Designing a minibinder against a hydratase

Target hydratase: MSELPAERPSGSFDPRAGAARLAAAWRKRTRLAELPPEERPADVAQAYALQAALQQAMGDGSVGWKIAGGSVNGLKASPHGAPLFGFLREPCVHPSGAVLAAPPASAVFTLEVEVALRFGRAAAPAEEPFDPAGMLDAAFLAVEVVCSRFVDRKAVGVPSFIGDDAGFHAFILGDPLPLGAASPLLGEPATLWHHDEQVGPALAGDDRTDPLQSMALFWRHAAQQRWSVPAGAIVSTGTLIKPWDTAGPGTYEGRLGAARVVFSIADIAV

Starting binder: MTKSEIFAFARRRAKSAKQYIRILALLFQIMDAADGDGYVDSYGISKRERKKYIRLLIRALERVLAE

Backbone model:
Amino acid sequence: MSELPAERPSGSFDPRAGAARLAAAWRKRTRLAELPPEERPADVAQAYALQAALQQAMGDGSVGWKIAGGSVNGLKASPHGAPLFGFLREPCVHPSGAVLAAPPASAVFTLEVEVALRFGRAAAPAEEPFDPAGMLDAAFLAVEVVCSRFVDRKAVGVPSFIGDDAGFHAFILGDPLPLGAASPLLGEPATLWHHDEQVGPALAGDDRTDPLQSMALFWRHAAQQRWSVPAGAIVSTGTLIKPWDTAGPGTYEGRLGAARVVFSIADIAV
Amino acid sequence: MTKSEIFAFARRRAKSAKQYIRILALLFQIMDAADGDGYVDSYGISKRERKKYIRLLIRALERVLAE
Repeated sequence: MSELPAERPSGSFDPRAGAARLAAAWRKRTRLAELPPEERPADVAQAYALQAALQQAMGDGSVGWKIAGGSVNGLKASPHGAPLFGFLREPCVHPSGAVLAAPPASAVFTLEVEVALRFGRAAAPAEEPFDPAGMLDAAFLAVEVVCSRFVDRKAVGVPSFIGDDAGFHAFILGDPLPLGAASPLLGEPATLWHHDEQVGPALAGDDRTDPLQSMALFWRHAAQQRWSVPAGAIVSTGTLIKPWDTAGPGTYEGRLGAARVVFSIADIAV
Repeated sequence: MTKSEIFAFARRRAKSAKQYIRILALLFQIMDAADGDGYVDSYGISKRERKKYIRLLIRALERVLAE
């Protein structure tokens, strides 16, 4: 029986093996020191090719995207002049009240409180500008839980980290936020609480993500990637708090005005 | 245009909450597209394509402001 030839662009990066390795680590809750040299993306374009291949290798749906590093100061600090984007794996999206398994051994979750925006209709970023009033039908307070498949995500470099879905682990979707009067409510400080103690202080000024600025960055990236944005898609627009990167077990609550998002981290990795 | 100037302009010109967020979104997209020193060039977008996109955004902004 003849083997079917694989279609490969001449001289291009083939992300499939690295994606399979990341997918196996994700499914098994194991961590990698690094990808083998031949599997490492060399630049941002290869990084997103690896990320897309990872999404395919996981084989489950995506509810949308996340954005990291889109604040004024985040962009200034970026070595490639752009934020990081990742996909929101459908089985990793939870309602408020969820209980998450503890992280893999020796890993720590990082927690970020964000505004998530939902599309009420499909959109084509390569063909039309982002129009929040015509495209969005909801906003939510949310938490992104970050936990890379790499032991030391900084040691592997930005392209490998992007390929690892920019460290995405889980997403908790909380209370609705008003649309329309977005600036006053979206300008209010968000906080994170562990039981009764505030652990995630609000970001302000040029350190704070602004959701509509994040959407401008997302829109251009999505146009370049030739992504379609389906009706119902969610885009989480980046942290409103200083990320809480020593998260232990217990109950957490994100707060913005009257809106809440609640979840727990379990004591044992089972 | 700074982030603060974008918010101030939108606050001054908007006649409704919908118009406010449309103006903000368009100004952020214009500011992002006009920043050609790093991000735009890292995606390999030609100077011609960038100018075409900026013109599209400006026309969309003019339409919103005329509402």

Every structure and every effect on binding described here is a computational prediction, and none was measured.

Round 1 made the swaps F7Y and D32T in the starting binder, and the pair was predicted to strengthen binding. In the first helix, F7 had rested against the target's D210, and tyrosine's hydroxyl turned that contact into a hydrogen bond. In the second helix, T32 gave up aspartate's salt bridge to the target's R220 but kept the backbone hydrogen bond, and it also reached A216 and L217, nonpolar neighbours that suit its methyl group. Either swap could explain the gain, and both were carried forward in the current lead.

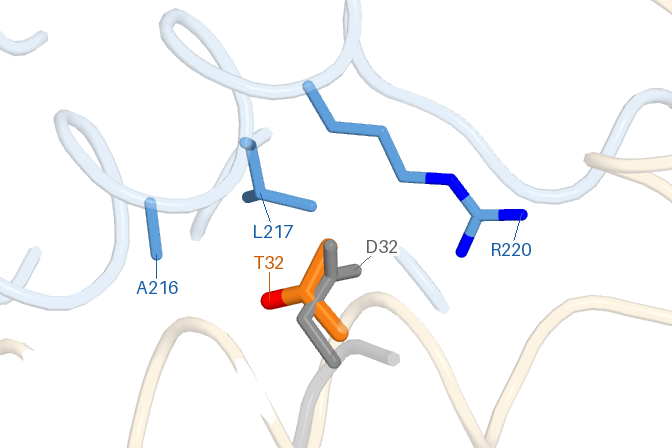
D32T beside the target's A216, L217 and R220, with the old side chain gray, the new one orange and target residues blue. These views use one predicted model apiece and draw its polar contacts as dashes; the discussion ignores those that don't recur across predictions.

Round 2 tried T32F and L57F, which left predicted binding about the same. F32 kept threonine's contacts and extended to the target's L75 and Q213, while F57, in the fourth helix, lay against the target's P129 as leucine had. There seemed to be room for rings at both positions but no net reward, and the current lead stayed.

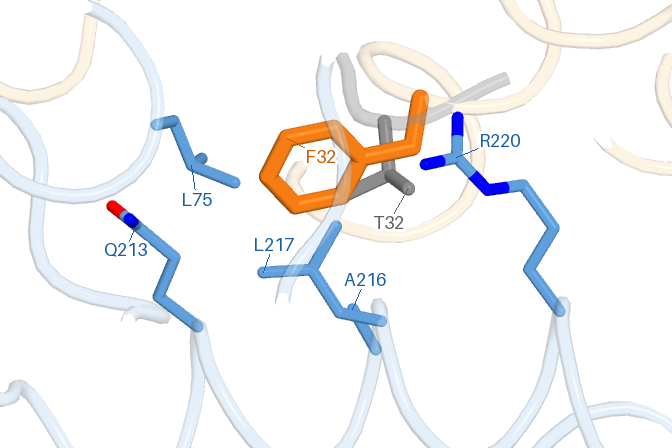
T32F with the target's L75, Q213, A216, L217 and R220.

Round 3 combined Y7H with Y20D, and the predicted effect was strongly negative. The shorter H7 lost the hydrogen bond to the target's D210, and the binder's K3 no longer nestled against that aspartate. Y20 had only grazed the target's A181, and D20 found no lasting partner. The loosening around D210 was a plausible cause, though the new charge at position 20 may have contributed.

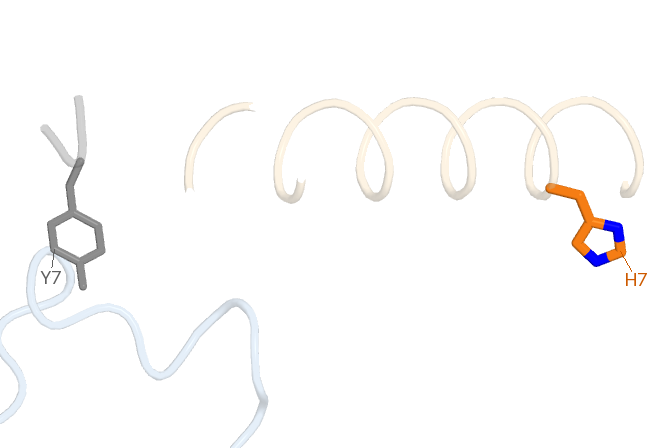
Y7H, with the old binder laid onto the new pose and no target residue near enough to draw.

In round 4, Q29V and T32M gave a much poorer predicted binder, one that could not be placed reliably on the target. Q29, in the second helix, had lain against the target's P129, F130 and A216 and hydrogen-bonded to the backbone of F130. Valine's side chain cannot make that bond. Since position 32 had already accepted a bulky phenylalanine, losing the glutamine seemed the likelier cause.

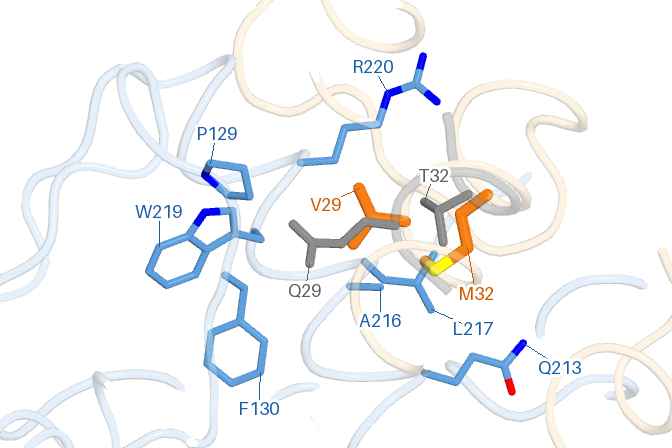
Q29V and T32M laid onto the earlier design's pose, with target residues including F130, A216 and R220.

Round 5 paired Q29N with Y43E and was expected to reduce affinity sharply. Asparagine kept the amide but was a carbon shorter, and N29 touched only the target's A216, with no bond to F130. In the third helix, Y43 had leaned on the target's H221 and Q224, whereas E43 merely brushed Q224. New contacts by the binder's K3 and A17 did not make up for these losses, which suggested that reach at 29, a ring at 43, or both mattered.

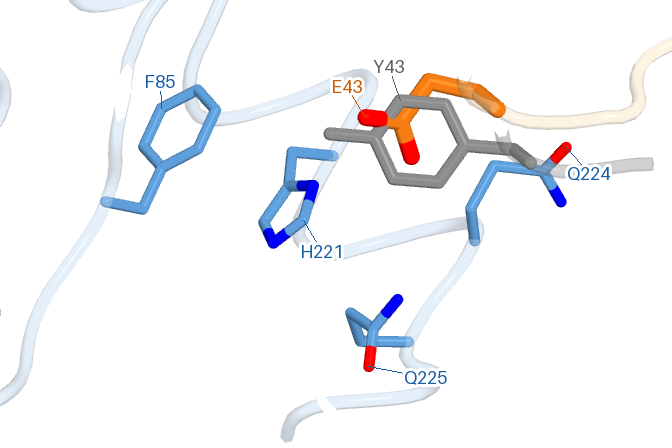
Y43E near the target's F85, H221, Q224 and Q225.

Round 6 introduced F28G and S42K, and the variant underperformed badly in silico. Its position on the target became uncertain. F28 had covered the target's D210, L212 and Q213, while S42 had only skimmed the target's A45 and H80. Glycine removes the whole ring and tends to destabilize a helix, making F28G the more obvious suspect, although the lysine was not tested alone.

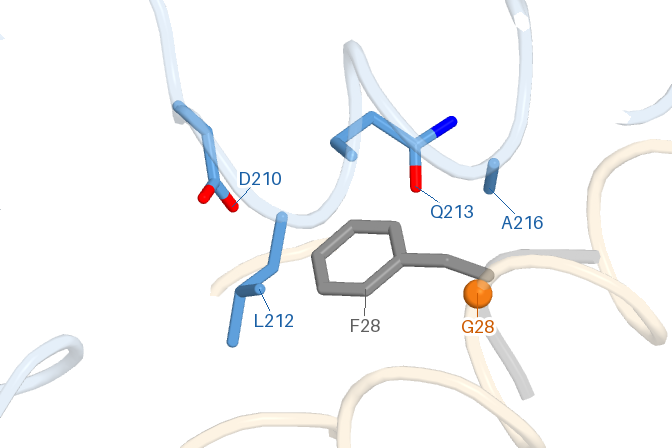
F28G beside the target's D210, L212, Q213 and A216.

Round 7 made the swaps A25L and T32D, which were predicted to weaken binding greatly. No dependable complex emerged. A25, midway along the second helix, had sat against the target's P132. Aspartate at 32 simply restored the starting residue, which had been compatible with docking, so the more likely problem was leucine crowding a space suited to a methyl group.

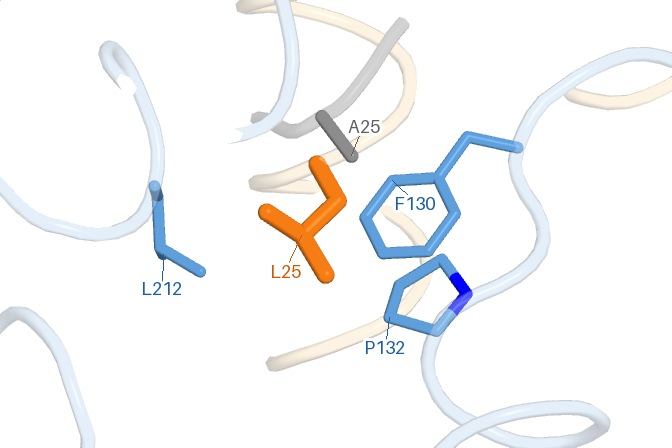
A25L with the target's F130, P132 and L212.

For K3L and A25S in round 8, the predicted effect was negative. L3 traded lysine's salt bridge with the target's D210 for a nonpolar contact with the target's V72. S25 still fitted against P132 on the target, but brought a hydroxyl to a nonpolar ring, and the nearby binder residue R22 lay less closely against the target's D131. The cost could not be assigned to either swap.

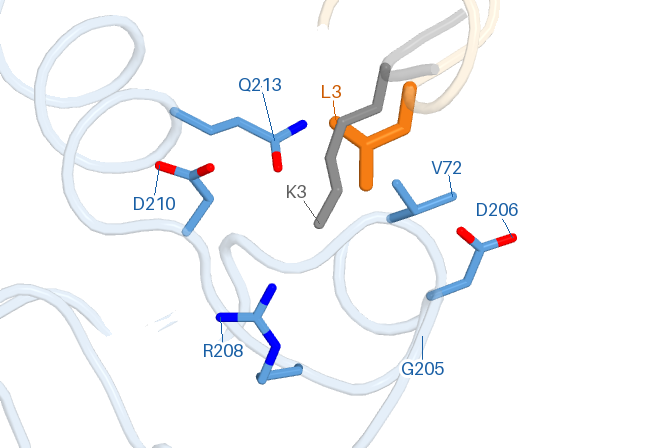
K3L among target residues including V72, D210 and Q213.

Round 9 tested K3E with L56F, and expected affinity was essentially unchanged. E3 replaced the salt bridge with a negative charge close to the target's D210. In the fourth helix, F56 kept the contact with the target's P129 and added E128, while the binder's L57 slipped off P129. Unless the ring masked a penalty, the salt bridge at position 3 was worth little. Neither swap was kept.

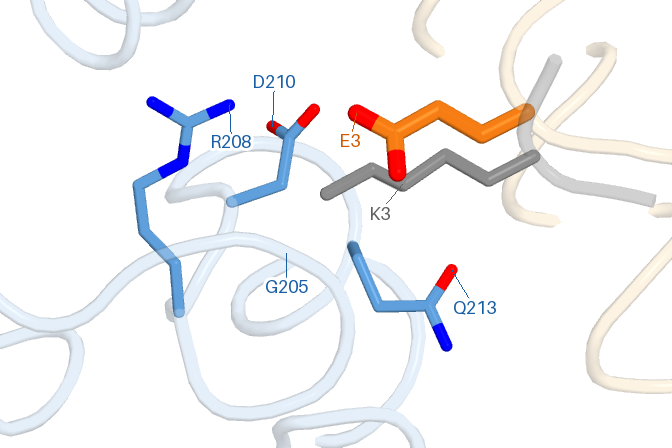
K3E near the target's G205, R208, D210 and Q213.

Round 10 brought L26G and Q29S, and produced a far poorer predicted binder. The complex could no longer be modelled with confidence. L26 had touched the target's P129, and glycine left nothing to fill its place. Serine can hydrogen-bond, but was probably too short to reach the F130 backbone as Q29 had. Both swaps stripped material from the same stretch of the second helix.

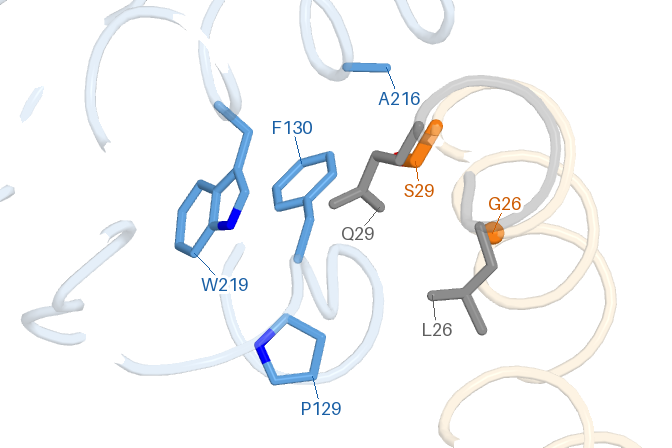
Q29S and L26G facing the target's P129, F130, A216 and W219.

Round 11 placed leucines side by side with F28L and Q29L, and was expected to reduce affinity severely. Again the binder had no trustworthy placement. Leucine favours helices, so missing interactions seemed a better explanation than a weakened fold. L28 lacked the broad ring that had spanned the target's D210, L212 and Q213, and L29 lacked the amide that had bonded to F130.

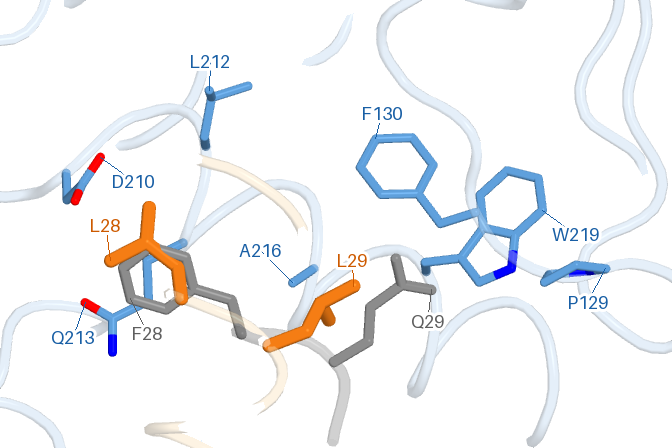
Q29L and F28L with target residues including F130, D210, L212 and Q213.

With S42F and S46T, round 12 performed about like the current lead in silico. F42, in the third helix, reached the target's V44 and Y48, a reasonable match for an aromatic ring. Loop position 46 made no persistent contact as either serine or threonine. The added nonpolar contact brought no evident benefit, and the swaps were set aside.

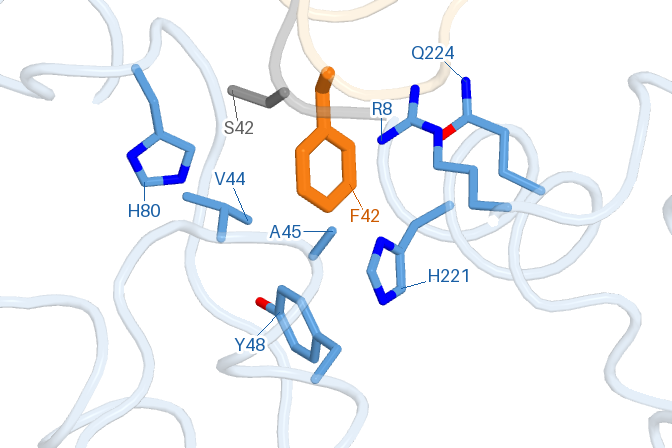
S42F with target residues including V44, A45, Y48 and H80.

Round 13 combined R22H and A25V, and the predicted effect was heavily negative. The variant's docking was too uncertain to interpret. R22 had lain along the target's D131 and A133 and formed a salt bridge with D131, which the shorter, mostly neutral histidine would struggle to replace. Valine added branching where A25 had met the target's P132. Either change could have unseated the helix from this loop.

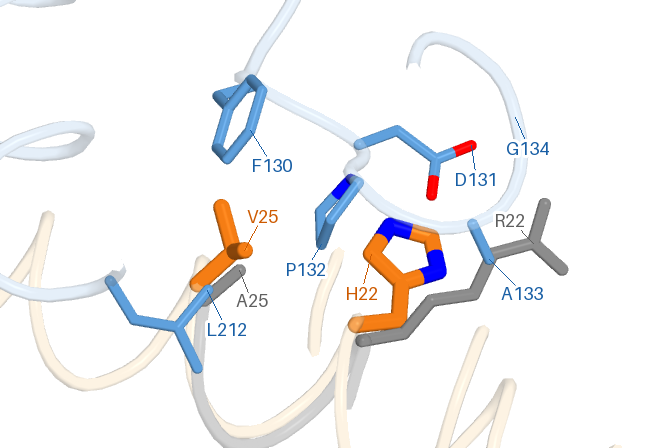
A25V and R22H laid onto the earlier design's pose, with target residues including D131, P132 and A133.

Round 14 tried A33D and I45F, with a roughly neutral predicted effect. D33 settled against the target's R220, which alanine had hardly reached. In the loop, F45 kept isoleucine's contact with the target's Q224 and added A223 and R226. The binder's E49 and Y53 also found partners, while its Y43 lost Q224. The contacts did not explain why this broader interface did no better, and the current lead was retained.

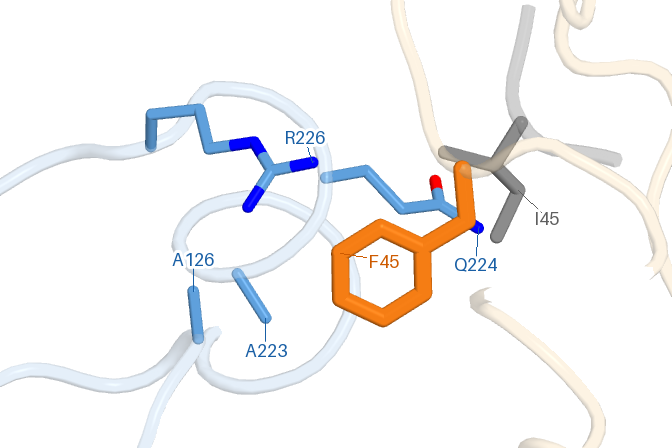
I45F with the target's A126, A223, Q224 and R226, the old binder laid onto the new pose.

In round 15, A17K and A25L were predicted to weaken binding drastically. No reliable arrangement of the two proteins was found. A17 had been only in marginal contact with the target's A181, whereas A25 had sat directly against P132. Leucine at 25 had now accompanied a steep drop with different partner swaps, strengthening the inference that this site was too tight for it.

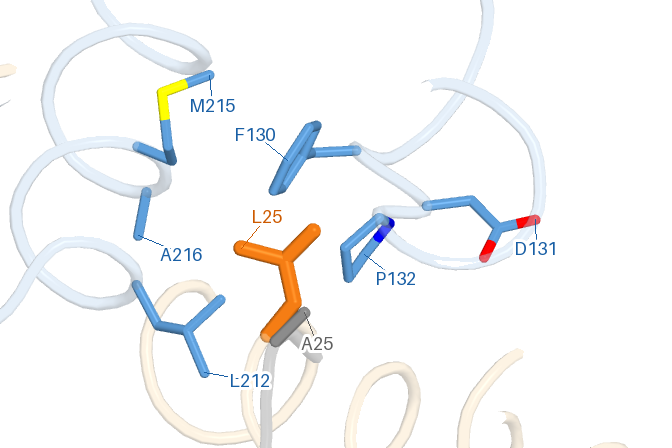
A25L laid onto the earlier design's pose, with target residues including F130, P132 and L212.

Round 16 made the swaps K3N and R50Q, which were expected to enhance affinity. N3 exchanged the salt bridge to the target's D210 for a hydrogen bond to its Q213. In the fourth helix, R50 had held a positive charge near the target's R220, and neutral Q50 removed that pairing without forming a stable contact of its own. The new bond, relief from repulsion, or both could account for the gain. This variant became the current lead.

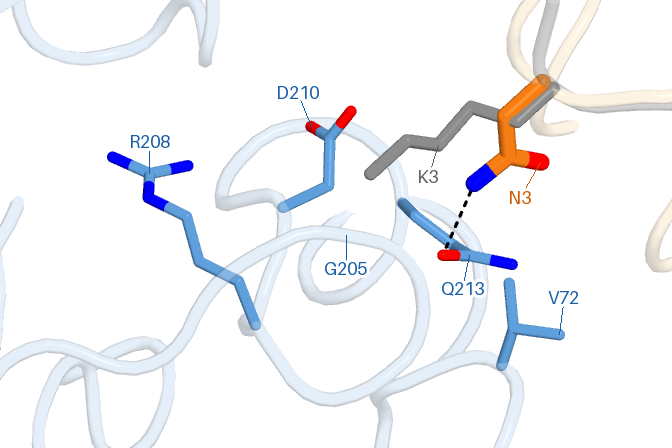
K3N with target residues including V72, D210 and Q213.

Round 17 applied Y7E and Y39V, and the result underperformed the current lead in silico. E7 replaced the hydrogen bond to the target's D210 with a like charge beside it. In the third helix, Y39 had spread across the target's A82, P83, R220 and H221, but valine kept only A82 and H221. The binder's T32 also lost touch with the target's A216. Repulsion and reduced coverage were both plausible costs.

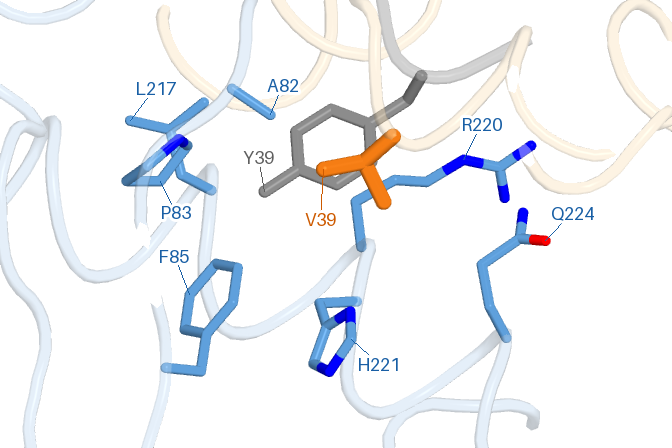
Y39V among target residues including A82, P83, R220 and H221.

Round 18 paired Y39E with L56M, and predicted binding held about level. E39 had no lasting contact with the target, while M56 kept the target's P129 and added E128. Unless methionine compensated, Y39's contacts were dispensable, which pointed toward Y7E as the larger liability in the previous round. The swaps were not adopted.

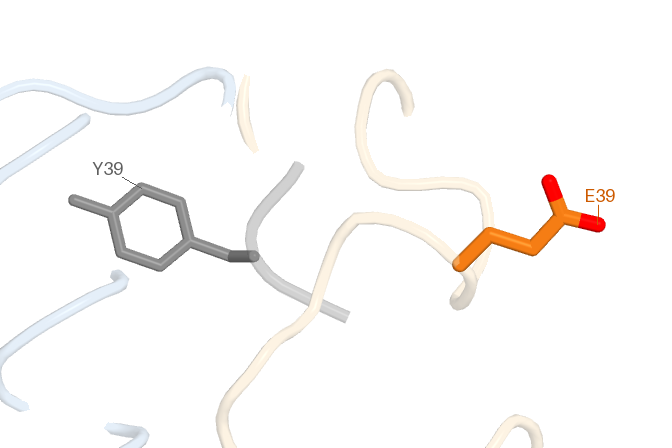
Y39E, with the old binder laid onto the new pose and no target residue within drawing distance.

The best design overall was the one from round 16, carrying K3N, F7Y, D32T and R50Q. It was a better predicted binder than the start, and its interface was modelled with confidence.

Final binder: MTNSEIYAFARRRAKSAKQYIRILALLFQIMTAADGDGYVDSYGISKREQKKYIRLLIRALERVLAE

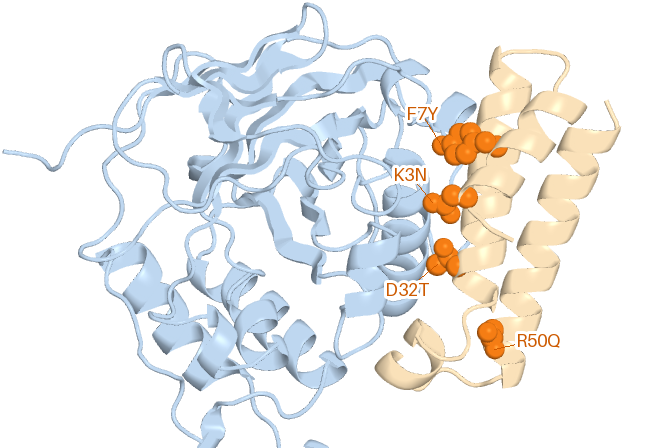
The whole final complex, with the target pale blue, the binder pale orange and side chains that differ from the start as orange spheres.

Because the swaps came in pairs, what this target wants at any one position remains an inference. The predictions favored a close-fitting second helix: arginine at binder position 22 to pair with the target's D131, a small alanine at 25 against P132, phenylalanine at 28 over L212 and Q213, and glutamine at 29, long enough to bond to the F130 backbone. Position 32 accepted threonine or phenylalanine against the target's A216, L217 and R220.

Around that core, the predictions favored neutral hydrogen-bonding side chains, with tyrosine at binder position 7 for the target's D210 and asparagine at 3 for Q213. They also favored a neutral residue at 50 near the target's R220 and, more tentatively, tyrosine at 43 against H221 and Q224. Larger side chains at 42, 45, 56 and 57 brought no clear predicted gain. The changes to avoid, by these predictions, were bulk at 25, a shorter or nonpolar residue at 29, loss of the ring at 28, glycine in the second helix and a negative charge at 7.